The target is a bacterial thioredoxin-coupled arsenate reductase of the LMWP family, an enzyme that reduces arsenate to arsenite.

Target sequence: MNQNKKQQTIVFVCTENACRSQMAEAFAKILKNSGIEVYSAGSKPTGKINQQTILSMKALNYDMGKHSSSGMDALPEITFDWLVTMGCGEQCPSIQAKYRVVWNIPDPKNMDPADFDWVRDLIQENVTHLIKAIQNNSTDT

Starting binder, a helical miniprotein of 63 residues: NKEVRELMLEFARLFHEAMEKLSSEEDQELFQEIQKQFREALESGSLEALRKFIRDFRRWVNQ

Structure prediction before any mutation:
């Protein structure tokens, strides 16, 4: 039987799980190694990924087709290593996490496509450095 | 506001520089406080306050 390997878990949360947390999950999945499991959820999920999210990520050759908008009750009942929240007023006190990060990311839902893509790029920047930090911490000391 | 958006993108780059230079466990609490202070500057509605925050943070990161 294999030994349990250290597994880092990250959950990205925004209100609807339709824009910001979906893009964050996507970038994390692109960048992560096999030692990281990535989740996303919404505090008030719509159940649908925003169409501009799909278009904006498709422009980067990423297919959102396997993603879905879901609530926090779909998450595993674990203590996450990282909880990342995005947007003013979203709080997730019911999610247990070792490290809690709030990113000040504006809601892109009503932005035109160029401004939407600017928010996407802001999220990509933050996720890139978070994943690097997590992978550095997951190495043997 | 275009200047606000440019300052937010600059903050993201500066924040990532700080994260790359600092890796201790106490740095995690510091990074949470930095994000809180940035949020407070944004919510103040004062462009001057936001500019000052970014200048001070840039200086601190580049030390």

The site on the target combines a strand and loop, from Tyr99 to Asn104, with a helical face that includes Asp115, Trp118, Leu122, Glu125 and His129. All structures here, and all gains, losses and ties in binding, are computed estimates rather than measurements. Each trial alters the best binder so far, called the template.

## Trial 1: Position 42

Consider leucine 42 to phenylalanine, where the leucine grazes target Asn104. Does it raise, lower or preserve predicted binding?

It lowers it sharply. No reliable bound arrangement emerges, which so slight a contact does not explain.

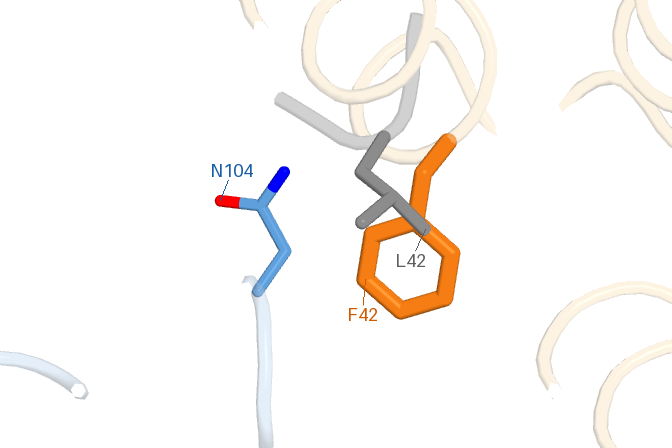
Leucine 42 to phenylalanine near target Asn104, with the old side chain gray, the new one orange and the target blue. Dashes in these pictures mark polar contacts in a single prediction; a bond that most other predictions lack is treated as absent in the text.

## Trial 2: Position 39

Binder Arg39, in the second helix, rests against target Asn104. What is the expected effect of arginine 39 to lysine?

It is expected to enhance binding, and joins the template. Lys39 keeps the contact, while binder Ala12 and Arg13 now meet target Asn126 and His129 respectively, and binder His16 hydrogen-bonds to target Trp103. The first helix may be seated better.

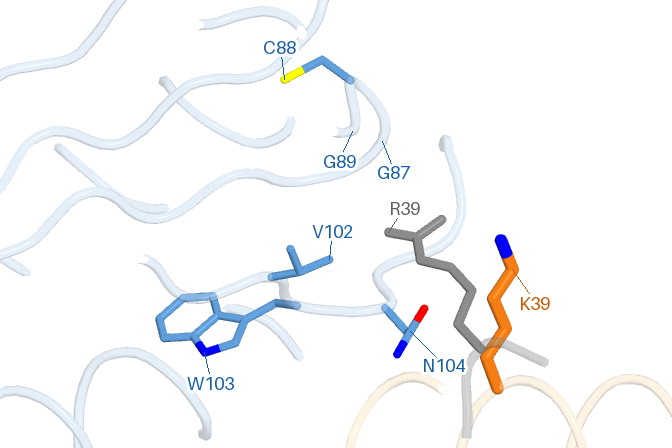
Arginine 39 to lysine near target Val102, Trp103 and Asn104.

## Trial 3: Position 15

Binder Phe15 lies against target Val101. Will the target be bound less tightly after phenylalanine 15 to leucine?

Yes, less tightly, by prediction. Leu15 makes no lasting contact, and binder Ala12 and Lys39 lose target Glu125 and Asn104 respectively. Leucine probably lacks the ring's reach.

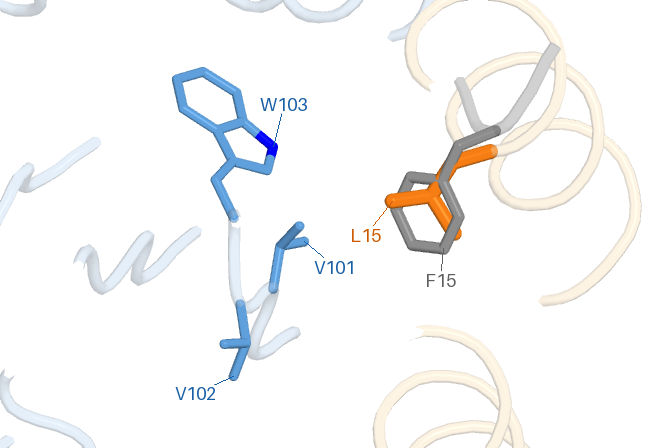
Phenylalanine 15 to leucine near target Val101 and Trp103.

## Trial 4: Position 13

Consider arginine 13 to serine, where the arginine leans on target His129. Does predicted binding rise, fall or hold?

It falls, and the binder's placement becomes uncertain. Serine may be too short to replace arginine here.

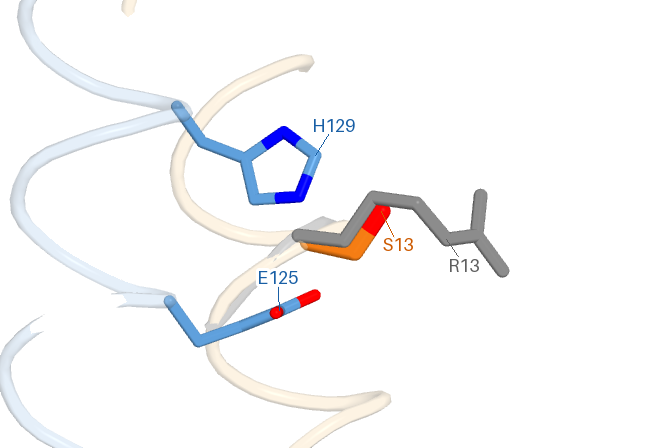
Arginine 13 to serine, overlaid on the template's pose, near target Glu125 and His129.

## Trial 5: Positions 13 and 16

Binder Arg13 and His16 both touch target His129. His16 also contacts target Asn126 and Leu130 and hydrogen-bonds to target Trp103. What should we expect from arginine 13 to tyrosine with histidine 16 to tryptophan?

Binding is expected to diminish. Trp16 keeps only target His129, which Tyr13 just brushes, and binder Ala12 and Met19 lose contacts. The larger rings may fit poorly, though neither is tested alone.

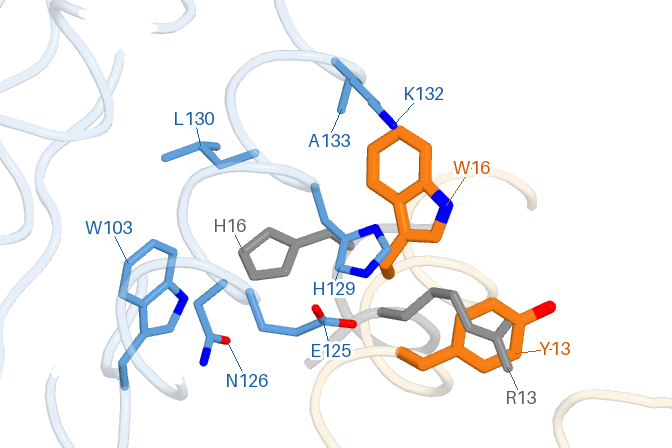
Arginine 13 to tyrosine and histidine 16 to tryptophan near target Trp103, Asn126 and His129.

## Trial 6: Positions 9 and 13

Binder Leu9 sits against target Leu122 and Glu125, and binder Arg13 against target His129. Will binding weaken after leucine 9 to glycine with arginine 13 to glutamine?

Yes, it is predicted to weaken greatly, with no dependable placement. Glycine removes a hydrophobic side chain and may loosen the helix, but glutamine could also contribute.

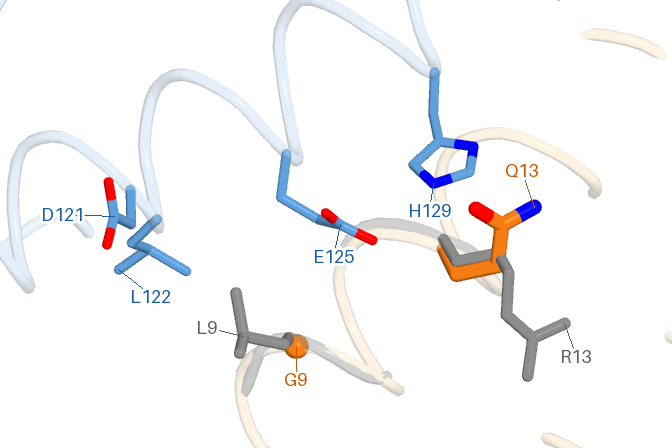
Leucine 9 to glycine and arginine 13 to glutamine, overlaid on the template's pose, near target Leu122, Glu125 and His129.

## Trial 7: Position 24

Consider serine 24 to proline, in the binder's loop, where the serine skims target Tyr99. Does it raise, lower or preserve computed binding?

It lowers it greatly, leaving no convincing complex. Proline restricts the backbone, which may be costly in this template.

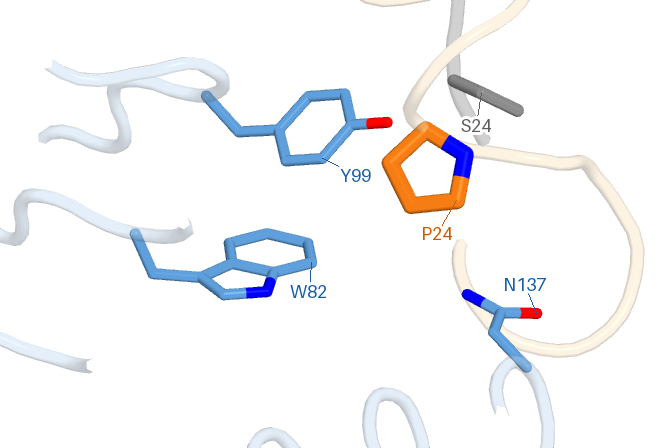
Serine 24 to proline near target Trp82, Tyr99 and Asn137.

## Trial 8: Positions 24 and 38

Binder Ser24 and Phe38 only graze target Tyr99 and Asn104 respectively. What is the expected effect of serine 24 to proline with phenylalanine 38 to glutamate?

Binding is expected to improve, and both enter the template. Pro24 nestles against target Trp82 and Tyr99, Glu38 hydrogen-bonds to target Asn104, and binder Glu25 to target Tyr99. Glutamate thus reverses the loss seen with proline alone, perhaps by giving the target's amide a polar partner. Its effect without proline is untested.

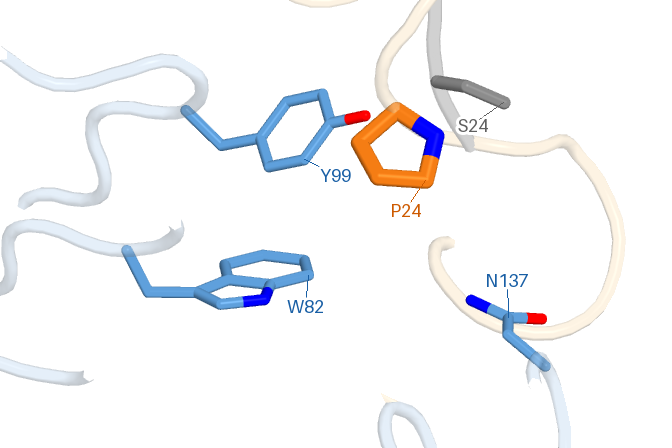
Serine 24 to proline near target Trp82, Tyr99 and Asn137.

## Trial 9: Positions 5 and 8

Binder Arg5 and Met8 both touch target Trp118. Arg5 also forms a salt bridge with target Asp115, and Met8 meets target Leu122. Will binding loosen after arginine 5 to leucine with methionine 8 to arginine?

Yes, the predicted loss is large, and no clear pose remains. Removing the salt bridge or placing charge against hydrophobic residues could be responsible.

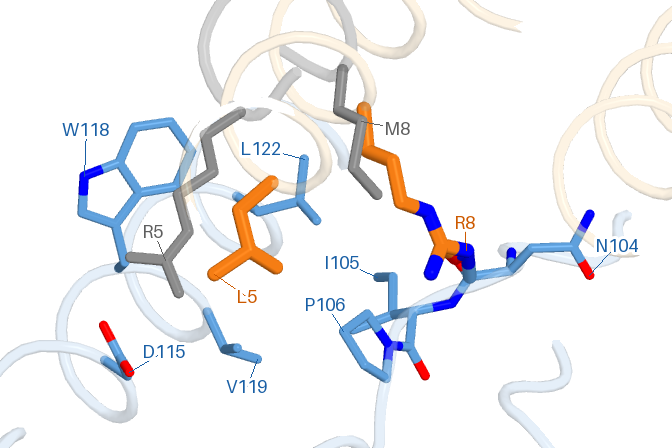
Arginine 5 to leucine and methionine 8 to arginine near target Asp115, Trp118 and Leu122.

## Trial 10: Position 13

Consider arginine 13 to leucine, at the contact with target His129. Does modelled binding rise, fall or hold?

It falls steeply, although Leu13 keeps that contact. Binder His16 switches its hydrogen bond from target Trp103 to Asn126, binder Ala12 loses target Glu125, and binder Glu20 loses its hydrogen bond to target Asn136. Arginine's length and charge may help position the whole helix.

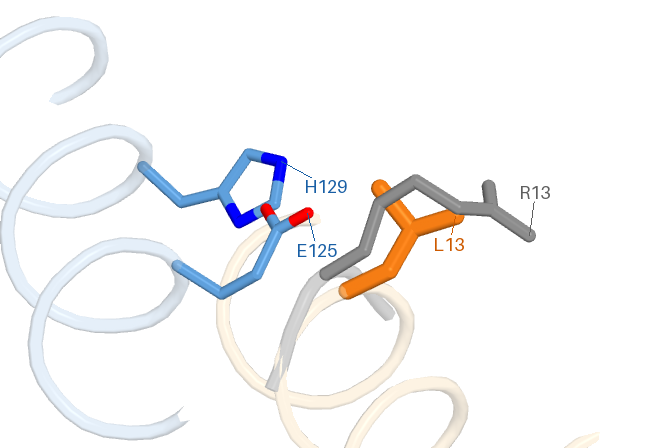
Arginine 13 to leucine near target Glu125 and His129.

## Trial 11: Position 28

Binder Gln28 touches target Tyr99 and hydrogen-bonds to the backbone of target Arg100. What should glutamine 28 to aspartate do?

It is expected to diminish binding greatly, and no trustworthy pose appears. Aspartate is shorter and cannot donate a side-chain hydrogen bond, so it probably suits this strand poorly.

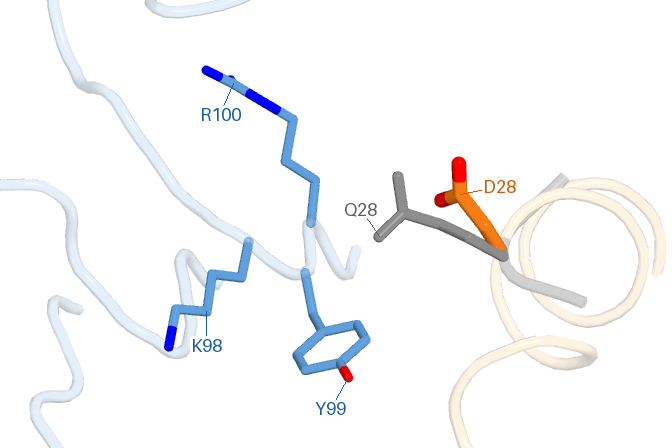
Glutamine 28 to aspartate near target Lys98, Tyr99 and Arg100.

## Trial 12: Positions 5 and 12

Binder Arg5 engages target Asp115 and Trp118, while binder Ala12 fits against target Glu125 and Asn126. Will the target be held less tightly after arginine 5 to tyrosine with alanine 12 to arginine?

Yes, far less tightly in the prediction, with no settled placement. Crowding at position 12 and the missing salt bridge are both plausible causes.

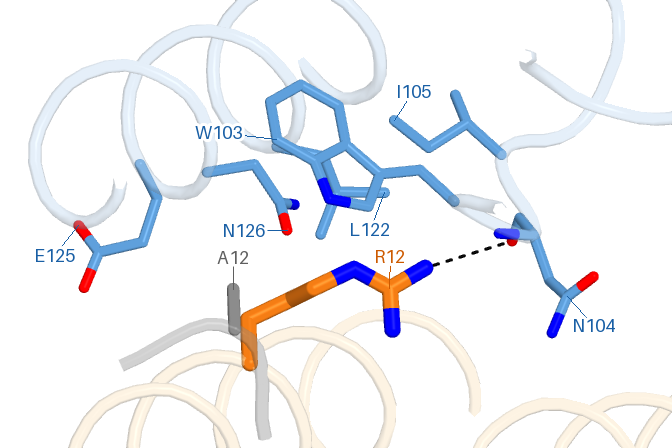
Alanine 12 to arginine near target Leu122, Glu125 and Asn126.

## Trial 13: Position 25

Consider glutamate 25 to isoleucine, where the glutamate touches and hydrogen-bonds to target Tyr99. Does it raise, lower or preserve predicted binding?

It lowers it. Ile25 touches the tyrosine without the hydrogen bond, and binder Lys39 loses target Asn104. A branched hydrophobic residue may sit awkwardly in this loop.

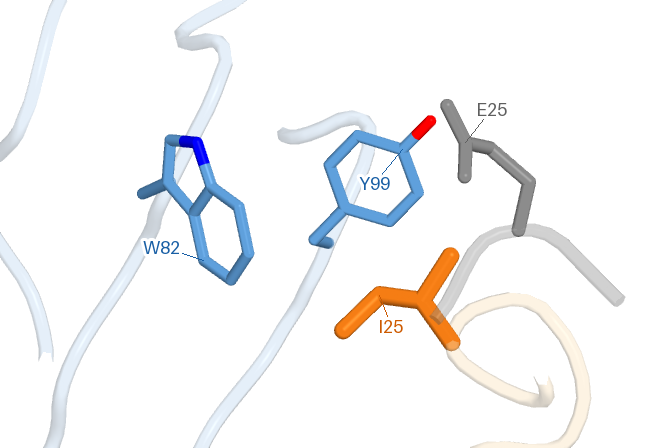
Glutamate 25 to isoleucine near target Trp82 and Tyr99.

## Trial 14: Positions 12 and 25

Binder Ala12 meets target Glu125 and Asn126, and binder Glu25 hydrogen-bonds to target Tyr99. What is expected of alanine 12 to aspartate with glutamate 25 to aspartate?

Much weaker binding is expected, with no reliable complex. Asp12 may repel target Glu125, though the loop substitution could matter too.

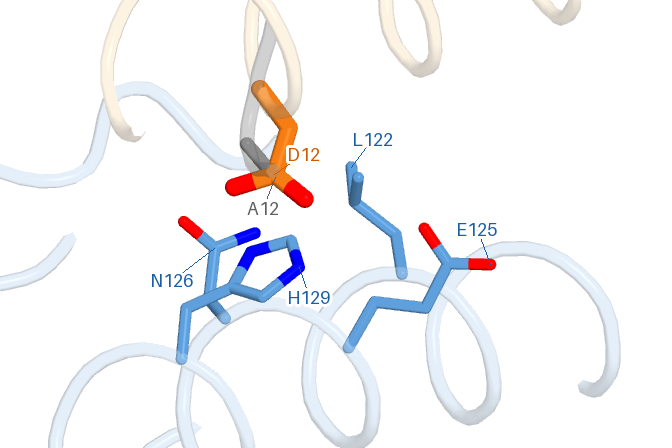
Alanine 12 to aspartate near target Glu125 and Asn126.

## Trial 15: Position 19

Binder Met19 rests on target Trp82. Will binding be weaker after methionine 19 to isoleucine?

No, it is predicted to be tighter, and the template takes Ile19. It only brushes target Trp82, Ala133 and Asn137, so the contacts leave the gain unexplained.

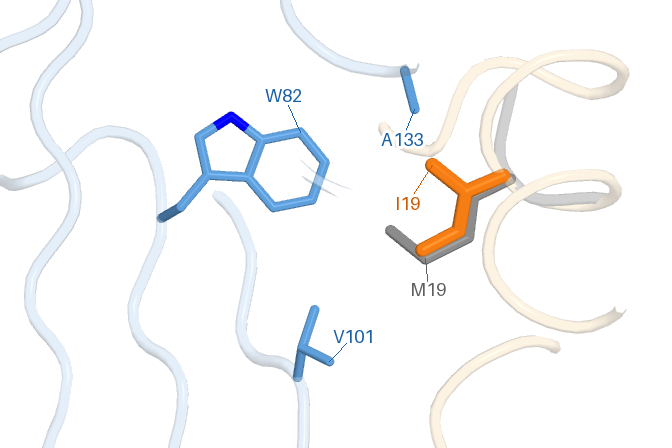
Methionine 19 to isoleucine near target Trp82, Val101 and Ala133.

## Trial 16: Position 35

Consider glutamine 35 to methionine. The glutamine lies against target Val102 and hydrogen-bonds to its backbone and to target Asn104. Does computed binding rise, fall or hold?

It falls sharply. Met35 touches target Trp103 and keeps only the hydrogen bond from its own backbone to target Asn104. The amide's lost bonds are the likely cause.

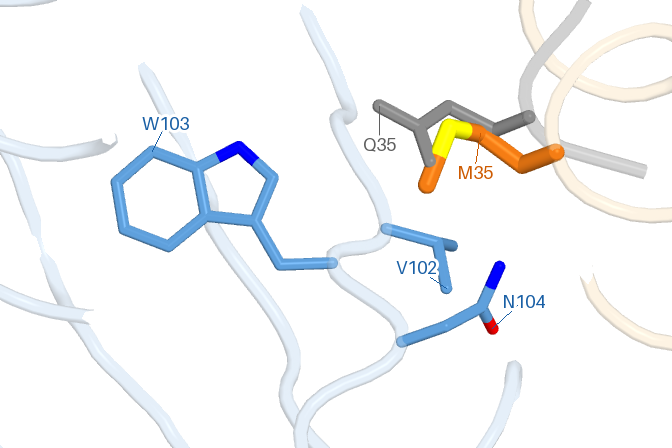
Glutamine 35 to methionine near target Val102, Trp103 and Asn104.

## Trial 17: Position 25

Binder Glu25 still touches and hydrogen-bonds to target Tyr99. What is the expected effect of glutamate 25 to glycine?

Essentially none is expected, and the template keeps glutamate. Gly25 hardly reaches the tyrosine, while binder Gln28 gains contact with target Arg100. The hydrogen bond appears dispensable.

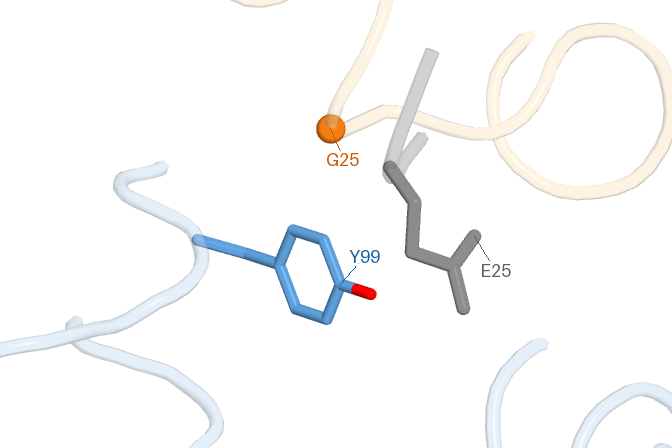
Glutamate 25 to glycine near target Tyr99.

## Trial 18: Position 8

Binder Met8 contacts target Trp118 and Leu122. Will the target be bound less tightly after methionine 8 to glutamine?

No, more tightly by prediction, and Gln8 is kept. It retains only target Trp118, so its contacts do not account for the improvement.

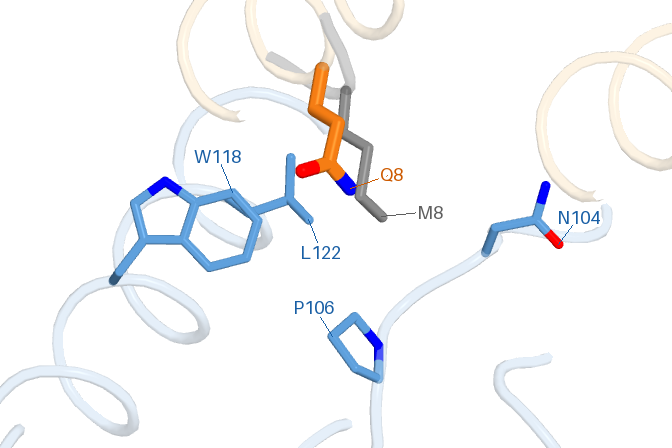
Methionine 8 to glutamine near target Trp118 and Leu122.

## What the target wants

The best design carries Gln8, Ile19, Pro24, Glu38 and Lys39. It is predicted to bind far better than the starting binder, through a confidently modelled interface.

Final sequence: NKEVRELQLEFARLFHEAIEKLSPEEDQELFQEIQKQEKEALESGSLEALRKFIRDFRRWVNQ

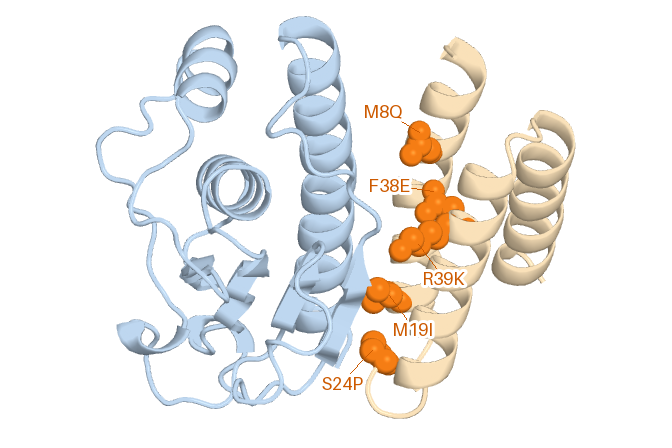
The final complex, with the target pale blue, the binder pale orange and the substituted side chains as orange spheres.

Along the binder's first helix, the predictions favor aromatic Phe15 on target Val101 and long, charged Arg13 on target His129. Paired substitutions also suggest keeping positive Arg5 beside target Asp115, hydrophobic Leu9 on target Leu122, small Ala12 against target Glu125, and His16 hydrogen-bonded to target Trp103. Binder Gln8 suits target Trp118, while binder Ile19 and Pro24 cover target Trp82.

Along the target's strand and loop, they favor polar binder side chains: glutamines at 28 and 35, with Glu38 and Lys39 around target Asn104. They disfavor replacing those glutamines with aspartate and methionine respectively, placing isoleucine at binder position 25 or phenylalanine at 42, and introducing Pro24 without Glu38.